Client: Which surface of my target, a YjgF-like protein from leotiomyceta, does this minibinder cover?

The target is MASSRGFDDKPRAFNPEGVPKPPPTYNQACITPILHASKFITLAGQTGITPETGKVASTSIAEQAKQAYKTVHTALRAAGAYPRDIIHVRHYIVTETGDPEVDKVDVVERGWGGHWMEFMDREAHGHRPPDTVLGVASLAKRELLYEVEVWAIVHG

The starting binder is MTKEEVLDFIRRNLPRFELEIHESDFDDDDDDGADTLILRSPDGRTQFTLFVDRRGYLYVNFQKYDDSGFYNENFVPENLDEFRALLRRLGY

Co-folded model of the target and the binder:
């Protein structure tokens, strides 16, 4: 067997037998060891608010998602983590935007998912942690369309 | 293995995949900050994501989405011969 090296303790996402097969945006399960030096890291939900202005710069869910991922990346690094360390994700999508062409589309299909995969491909070496996707009535501000919340574990 | 050796290998052995090289914003001292090699099939259903850590170990993420669902698995081939054997096992 090929010997494992410094990546052995990273979260391992996988799809168990006997559960529904997921789309390519996530895996059904994730396992990581709990070691003496392990730290559990939580972030507040991140949105399309631009850190420099404190304002949402775009009415596009795709642009808000991309900003949210930049902010997730920054916050994880400040906490000593990397996107590859993420163990669980929640995506919150506003269901009723007021645009009937958008509102008829399932929240999973609103245009954020490709940007999530691109972020994780680039910054997390293709990692696909388990997630929950939820349609919500509103987020903290009227202009917000998307919020992402992540948990991570690092070791040492 | 080096990133350059892996690049040469994937160009010869996976020529039908589109290659993206994503350079890390982190120092090379951090294993998590290694450059990422992303190979995507033209139909978007198959992807390899590779990096070589500073110790020379190659990490391979393989993803395939087809009629049987989403397959996602990580491998650590010890050398290019093992990587070639892995590719053959995966159908490439």
């Amino acid at each position: 067997m090929a010997s494992s090296r410094g990546f052995d303790d990273k979260p391992r996402a996988f799809n168990p037998e006997g559960v529904p097969k997921p789309p390519p945006t996530y895996n059904q399960a994730c396992i990581t060891p709990i070691l003496h030096a392990s730290k559990f890291i939580t972030l507040a939900g991140q949105t399309g608010i631009t850190p420099e202005t404190g304002k949402v710069a775009s009415t596009s869910i795709a642009e808000q998602a991309k900003q949210a991922y930049k902010t997730v990346h920054t916050a994880l690094r400040a906490a000593g983590a990397y996107p590859r360390d993420i163990i669980h994700v929640r995506h919150y999508i506003v269901t009723e935007t007021g645009d009937p062409e958008v509102d008829k589309v399932d929240v999973v299909e609103r245009g954020w998912g490709g940007h999530w995969m691109e972020f994780m491909d680039r910054e997390a070496h293709g990692h696909r942690p388990p997630d929950t996707v939820l349609g919500v009535a509103s987020l903290a501000k009227r202009e917000l369309l998307y919020e992402v919340e992540v948990w991570a574990i690092v070791h040492g | 293995m080096t990133k350059e050796e892996v690049l040469d290998f994937i160009r010869r052995n996976l020529p039908r995949f589109e290659l993206e090289i994503h350079e890390s914003d982190f120092d090379d001292d951090d294993d998590d900050g290694a450059d990422t090699l992303i190979l995507r099939s033209p139909d978007g259903r198959t992807q390899f994501t590779l990096f070589v850590d500073r110790r020379g170990y190659l990490y391979v993420n393989f993803q395939k989405y087809d009629d049987s669902g989403f397959y996602n698995e990580n491998f650590v081939p010890e050398n290019l011969d093992e990587f070639r054997a892995l590719l053959r096992r995966l159908g490439y």

Consultant: Its strands lie across the target's helical stretch D121 to E123, the following loop through R128, and a proline-rich loop at P22 to P24. A binder loop reaches target H73, R77 and Y82. Every structure and outcome here is computed, not measured.

Client: Each trial edits the best design so far, the parent sequence. Imagine a binder differing from the start only by Y59→H. How does its affinity compare?

Consultant: Predicted affinity is higher, so this becomes the parent sequence. On strand 4, tyrosine packs against target F7, whereas histidine has no steady partner. Binder N72 gains a hydrogen bond to target N27, but the contacts don't clearly explain the improvement.

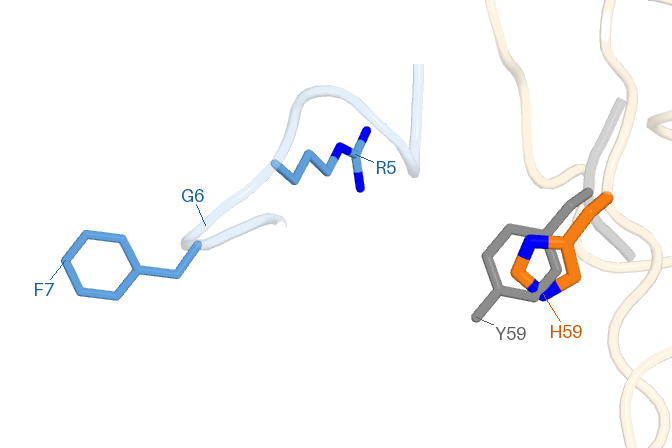
Y59→H near target R5, G6 and F7, with the old side chain gray, the new one orange and target residues blue. The close-ups each come from a single predicted structure, whose polar contacts are dashed; some don't hold up in repeat predictions, and the text doesn't count them.

Client: What do you expect from F51→I with N72→H?

Consultant: Expect weaker binding. On strand 3, isoleucine keeps phenylalanine's contact with target H125 and adds F7; on strand 5, histidine still hydrogen-bonds to target N27. The aromatic ring at 51 may fit better, but neither edit is isolated.

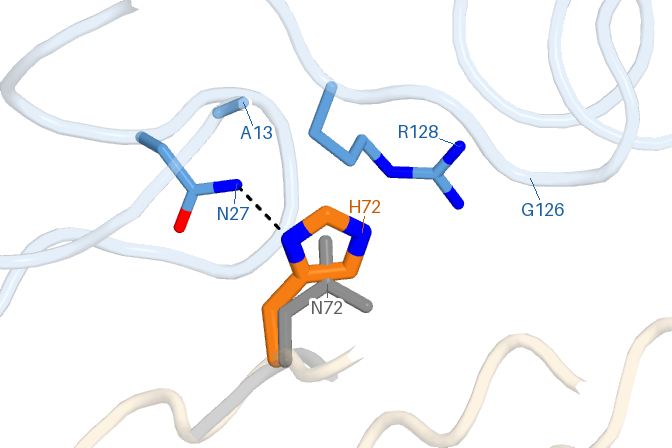
N72→H near target A13, N27, G126 and R128.

Client: Is T36→S worth synthesizing for tighter binding?

Consultant: Probably not; predicted binding is unchanged, so T36 stays. Serine keeps this strand 2 position's hydrogen bonds to target H125 and the R122 backbone, and adds the D121 backbone. Threonine's methyl group seems dispensable.

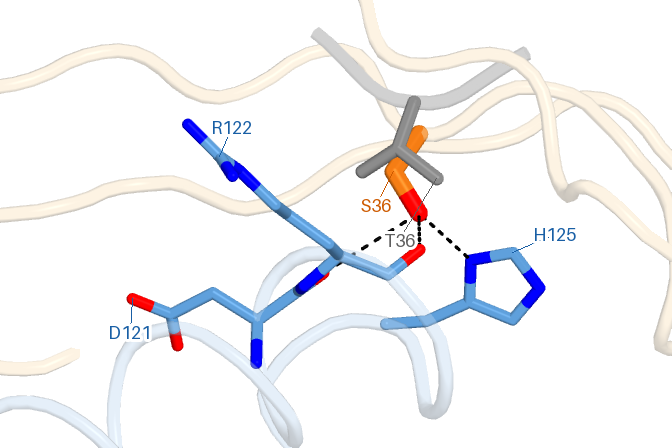
T36→S beside target D121, R122 and H125.

Client: Is complex formation favored or disfavored by E20→R with D27→S?

Consultant: Disfavored, in the prediction. On strand 1, glutamate's salt bridge to target R122 gives way to one between arginine and target E118. Loop position 27 has no lasting contact either way. Putting a positive charge near R122 is a plausible cost, though the edits come together.

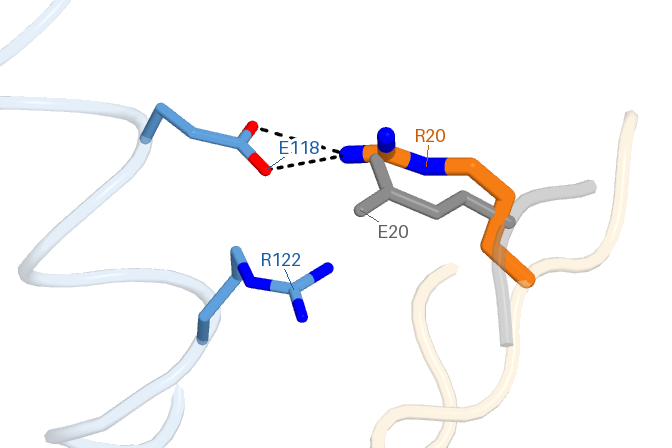
E20→R with target E118 and R122.

Client: Imagine only D67→K. How does affinity compare?

Consultant: Predicted affinity is comparable, and the edit is not kept. Neither side chain holds onto the target from this loop, which may be why reversing the charge matters little.

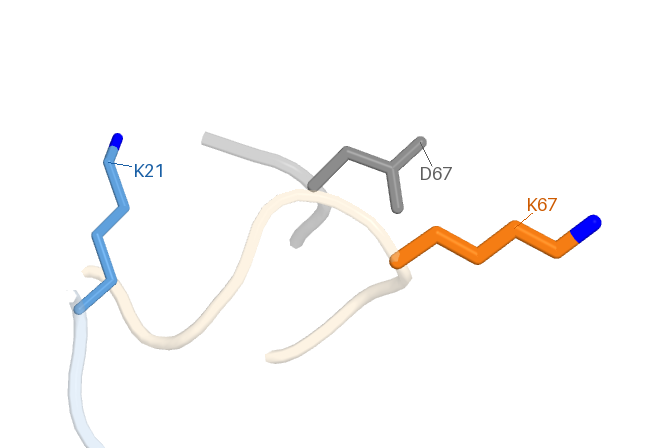
D67→K near target K21.

Client: What should I expect from E20→H?

Consultant: Weaker binding, likely. The salt bridge to target R122 disappears and histidine finds no replacement partner. Binder D28 also loses its links to target R77 and Y82. As with arginine here, the result suggests that a negative charge suits position 20.

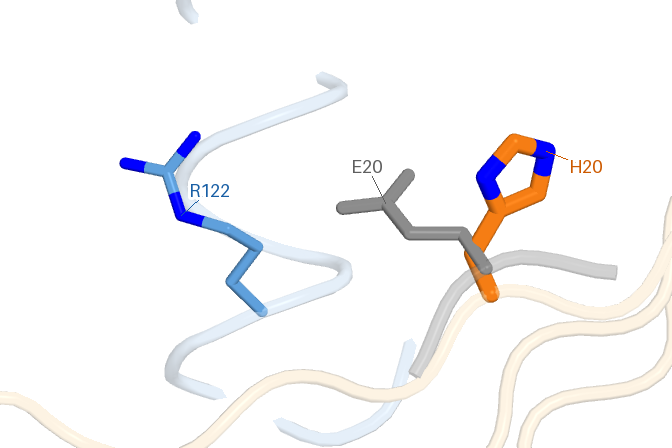
E20→H near target R122.

Client: Is a variant with D30→L and F70→L worth making?

Consultant: No, it is predicted to bind worse. Loop residue 30 rests against target Y82 before and after. On strand 5, F70 lies against target P22, P24, Y26 and R128; leucine makes backbone hydrogen bonds but packs only against P24. Losing the broad ring may hurt, although D30→L could contribute.

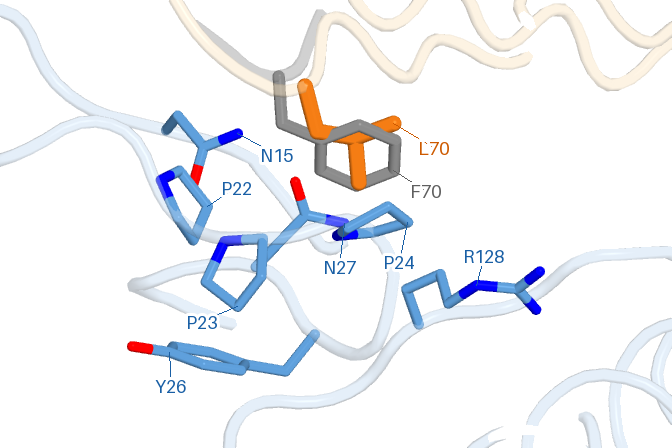
F70→L among target N15, P22, P24, Y26 and R128.

Client: Do S24→M and Q47→Y together favor the complex?

Consultant: They are predicted to disfavor it. Methionine turns a glancing loop contact with target E123 into real packing, but tyrosine on strand 3 gives up glutamine's hydrogen bond to target D121. That polar link may be worth more than the added packing.

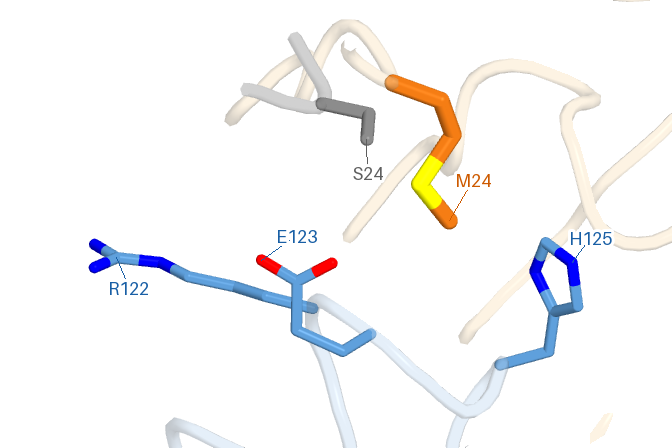
S24→M near target R122, E123 and H125.

Client: Imagine F26→V with N61→F. Where does affinity land?

Consultant: Lower than the parent sequence's, as modelled. In the binder loop, valine touches target Y82 instead of H73 and R77. On strand 4, phenylalanine meets target G126 as asparagine does, but binder Q63 loses its hydrogen bond to target R128. Either a smaller residue 26 or a bulkier 61 could be responsible.

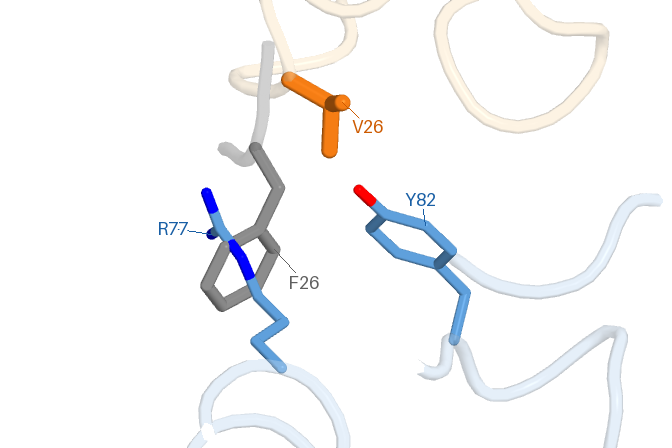
F26→V near target R77 and Y82, with the old binder laid onto the new pose.

Client: What do you expect of T36→I with D67→H?

Consultant: Expect weaker binding. Isoleucine lies against target H125 but has no hydroxyl to bond with it or the R122 backbone. Residue 67 still has no steady partner. Since serine at 36 and lysine at 67 are tolerated, I suspect the missing hydroxyl.

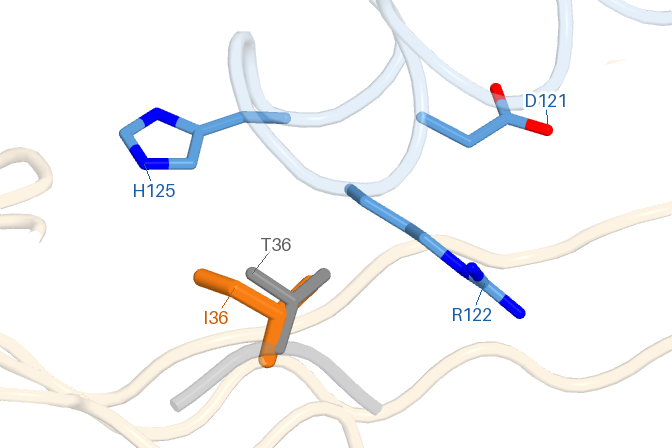
T36→I beside target D121, R122 and H125.

Client: Is F75→L worth synthesizing?

Consultant: Probably not; computed binding looks unchanged. Neither residue engages the target from this strand 5 position. Polar contacts appear elsewhere, including binder E78 with target R5, without an evident benefit.

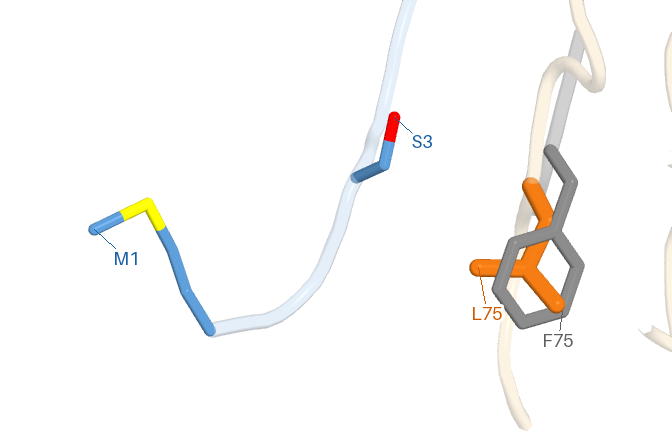
F75→L near target M1 and S3.

Client: Is complex formation favored by D32→T with F70→K?

Consultant: It is strongly disfavored in the prediction. Threonine stays against target Y82 and removes a like charge near target D85, but forfeits this loop's salt bridge to target K10. Lysine hydrogen-bonds to the backbone of the target's proline-rich loop, yet no longer packs against target Y26 or R128. Both replacements of F70 accompany a decline, which points to the ring without isolating it.

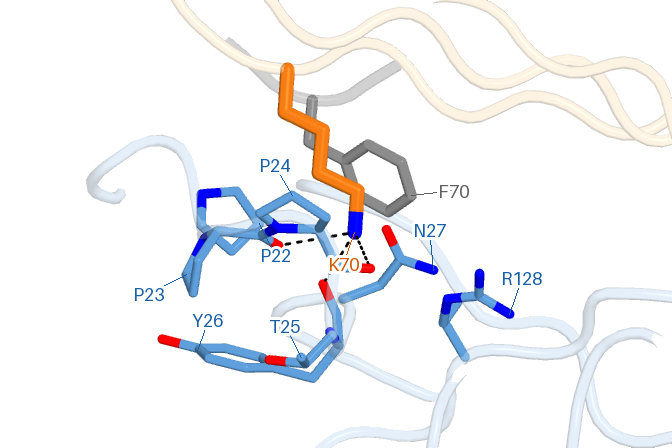
F70→K among target P22, P23, P24, Y26 and R128.

Client: Imagine F26→Y with D30→S. How does affinity compare?

Consultant: Predicted affinity is higher, and both edits enter the parent sequence. Tyrosine preserves the packing against target H73 and R77, extends it to Y82, and hydrogen-bonds to H73. Serine replaces aspartate's packing against Y82 with a hydrogen bond. Hydroxyls seem to suit this patch of polar rings, though the credit cannot be divided.

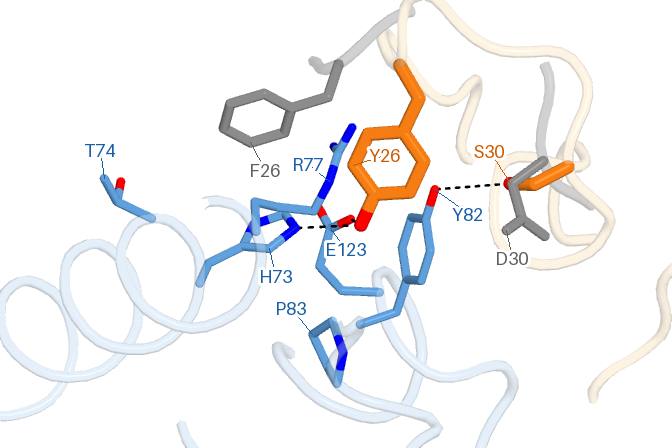
F26→Y and D30→S near target H73, R77 and Y82.

Client: What do you expect from F51→T with N61→Q?

Consultant: Expect much weaker binding. Threonine trades ring packing against target H125 for a hydrogen bond and a contact with F7. Glutamine bonds to the target's G126 backbone, but binder Q63 lets go of target R128. The longer residue 61 may disturb its neighbor, as phenylalanine may, or the ring at 51 may be missed.

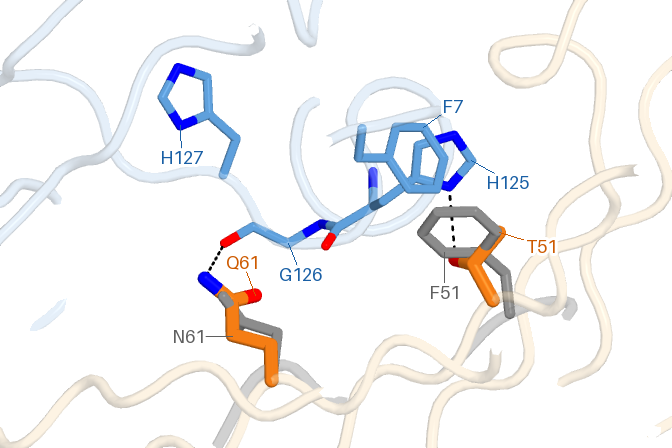
F51→T and N61→Q near target F7, H125, G126 and H127.

Client: Is F75→Y worth making?

Consultant: Probably not; predicted binding barely moves. Like phenylalanine and leucine, tyrosine has no steady target contact here, so its hydroxyl appears to add nothing.

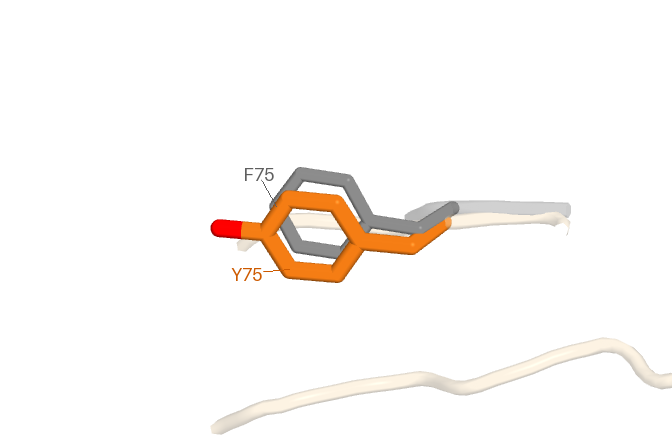
F75→Y, with no target residue close enough to be drawn.

Client: Does T36→S favor the complex in the current parent sequence?

Consultant: The predicted effect is again neutral, and threonine stays. This time serine exchanges threonine's contacts with target H125 for packing against R122 and hydrogen bonds to the D121 and R122 backbone. The hydroxyl seems able to use either set of partners.

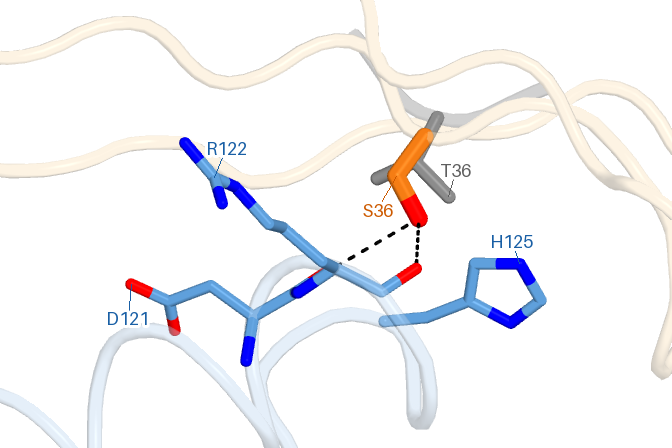
T36→S beside target D121, R122 and H125.

Client: Imagine T49→V with N72→S. How does affinity compare?

Consultant: It is predicted to be comparable, so neither is kept. On strand 3, the similarly shaped valine retains contact with target H125 and G126 and adds D121. Serine only grazes target N27, losing asparagine's hydrogen bond. Both positions may be tolerant, or the effects may cancel.

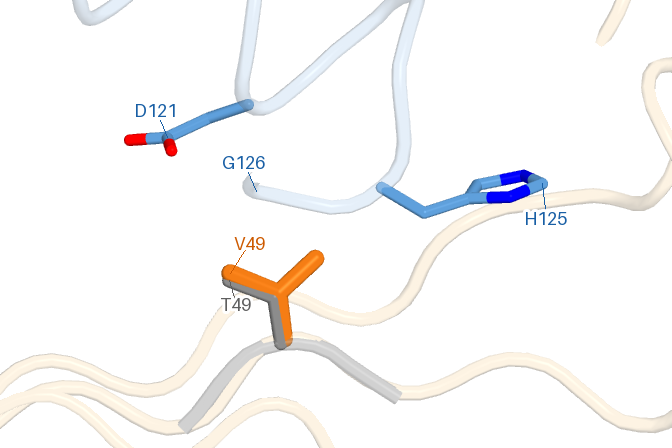
T49→V beside target D121, H125 and G126.

Client: Which design comes out best overall?

Consultant: The one carrying Y59→H, F26→Y and D30→S. Its modelled interface is confident, and it is predicted to bind far better than the start.

Its sequence is MTKEEVLDFIRRNLPRFELEIHESDYDDDSDDGADTLILRSPDGRTQFTLFVDRRGYLHVNFQKYDDSGFYNENFVPENLDEFRALLRRLGY

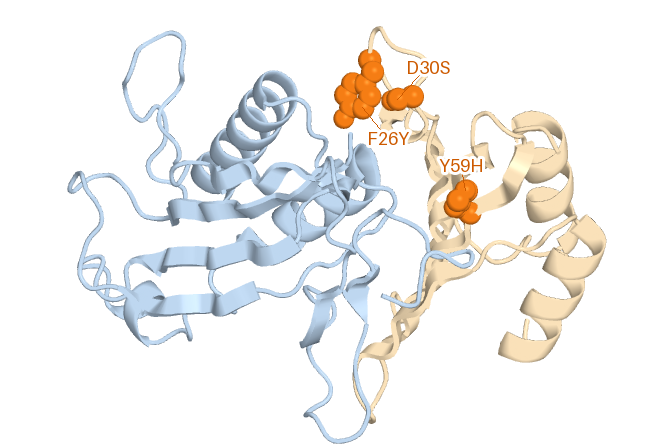
The final complex, with the target pale blue, the binder pale orange and side chains that differ from the start as orange spheres.

Client: So what does this target want from a binder?

Consultant: The predictions favor an acid at binder 20 facing target R122, and a small hydroxyl-bearing residue at 36 near target H125. They favor tyrosine at 26 together with serine at 30 against the target's H73, R77 and Y82 patch, and histidine over tyrosine at 59, for unclear reasons.

Paired edits suggest, less firmly, keeping binder F70 over the target's prolines, F51 against target H125, Q47 bonded to target D121, and D32 paired with target K10. They also favor the compact binder N61, which seems to leave Q63 free to bond with target R128.

Binder positions 67 and 75 offer little with the residues tried. The predictions discourage removing the charge at 20 and, more tentatively, losing the hydroxyl at 36, enlarging 61, or giving up the rings at 26, 51 and 70, even in exchange for new contacts.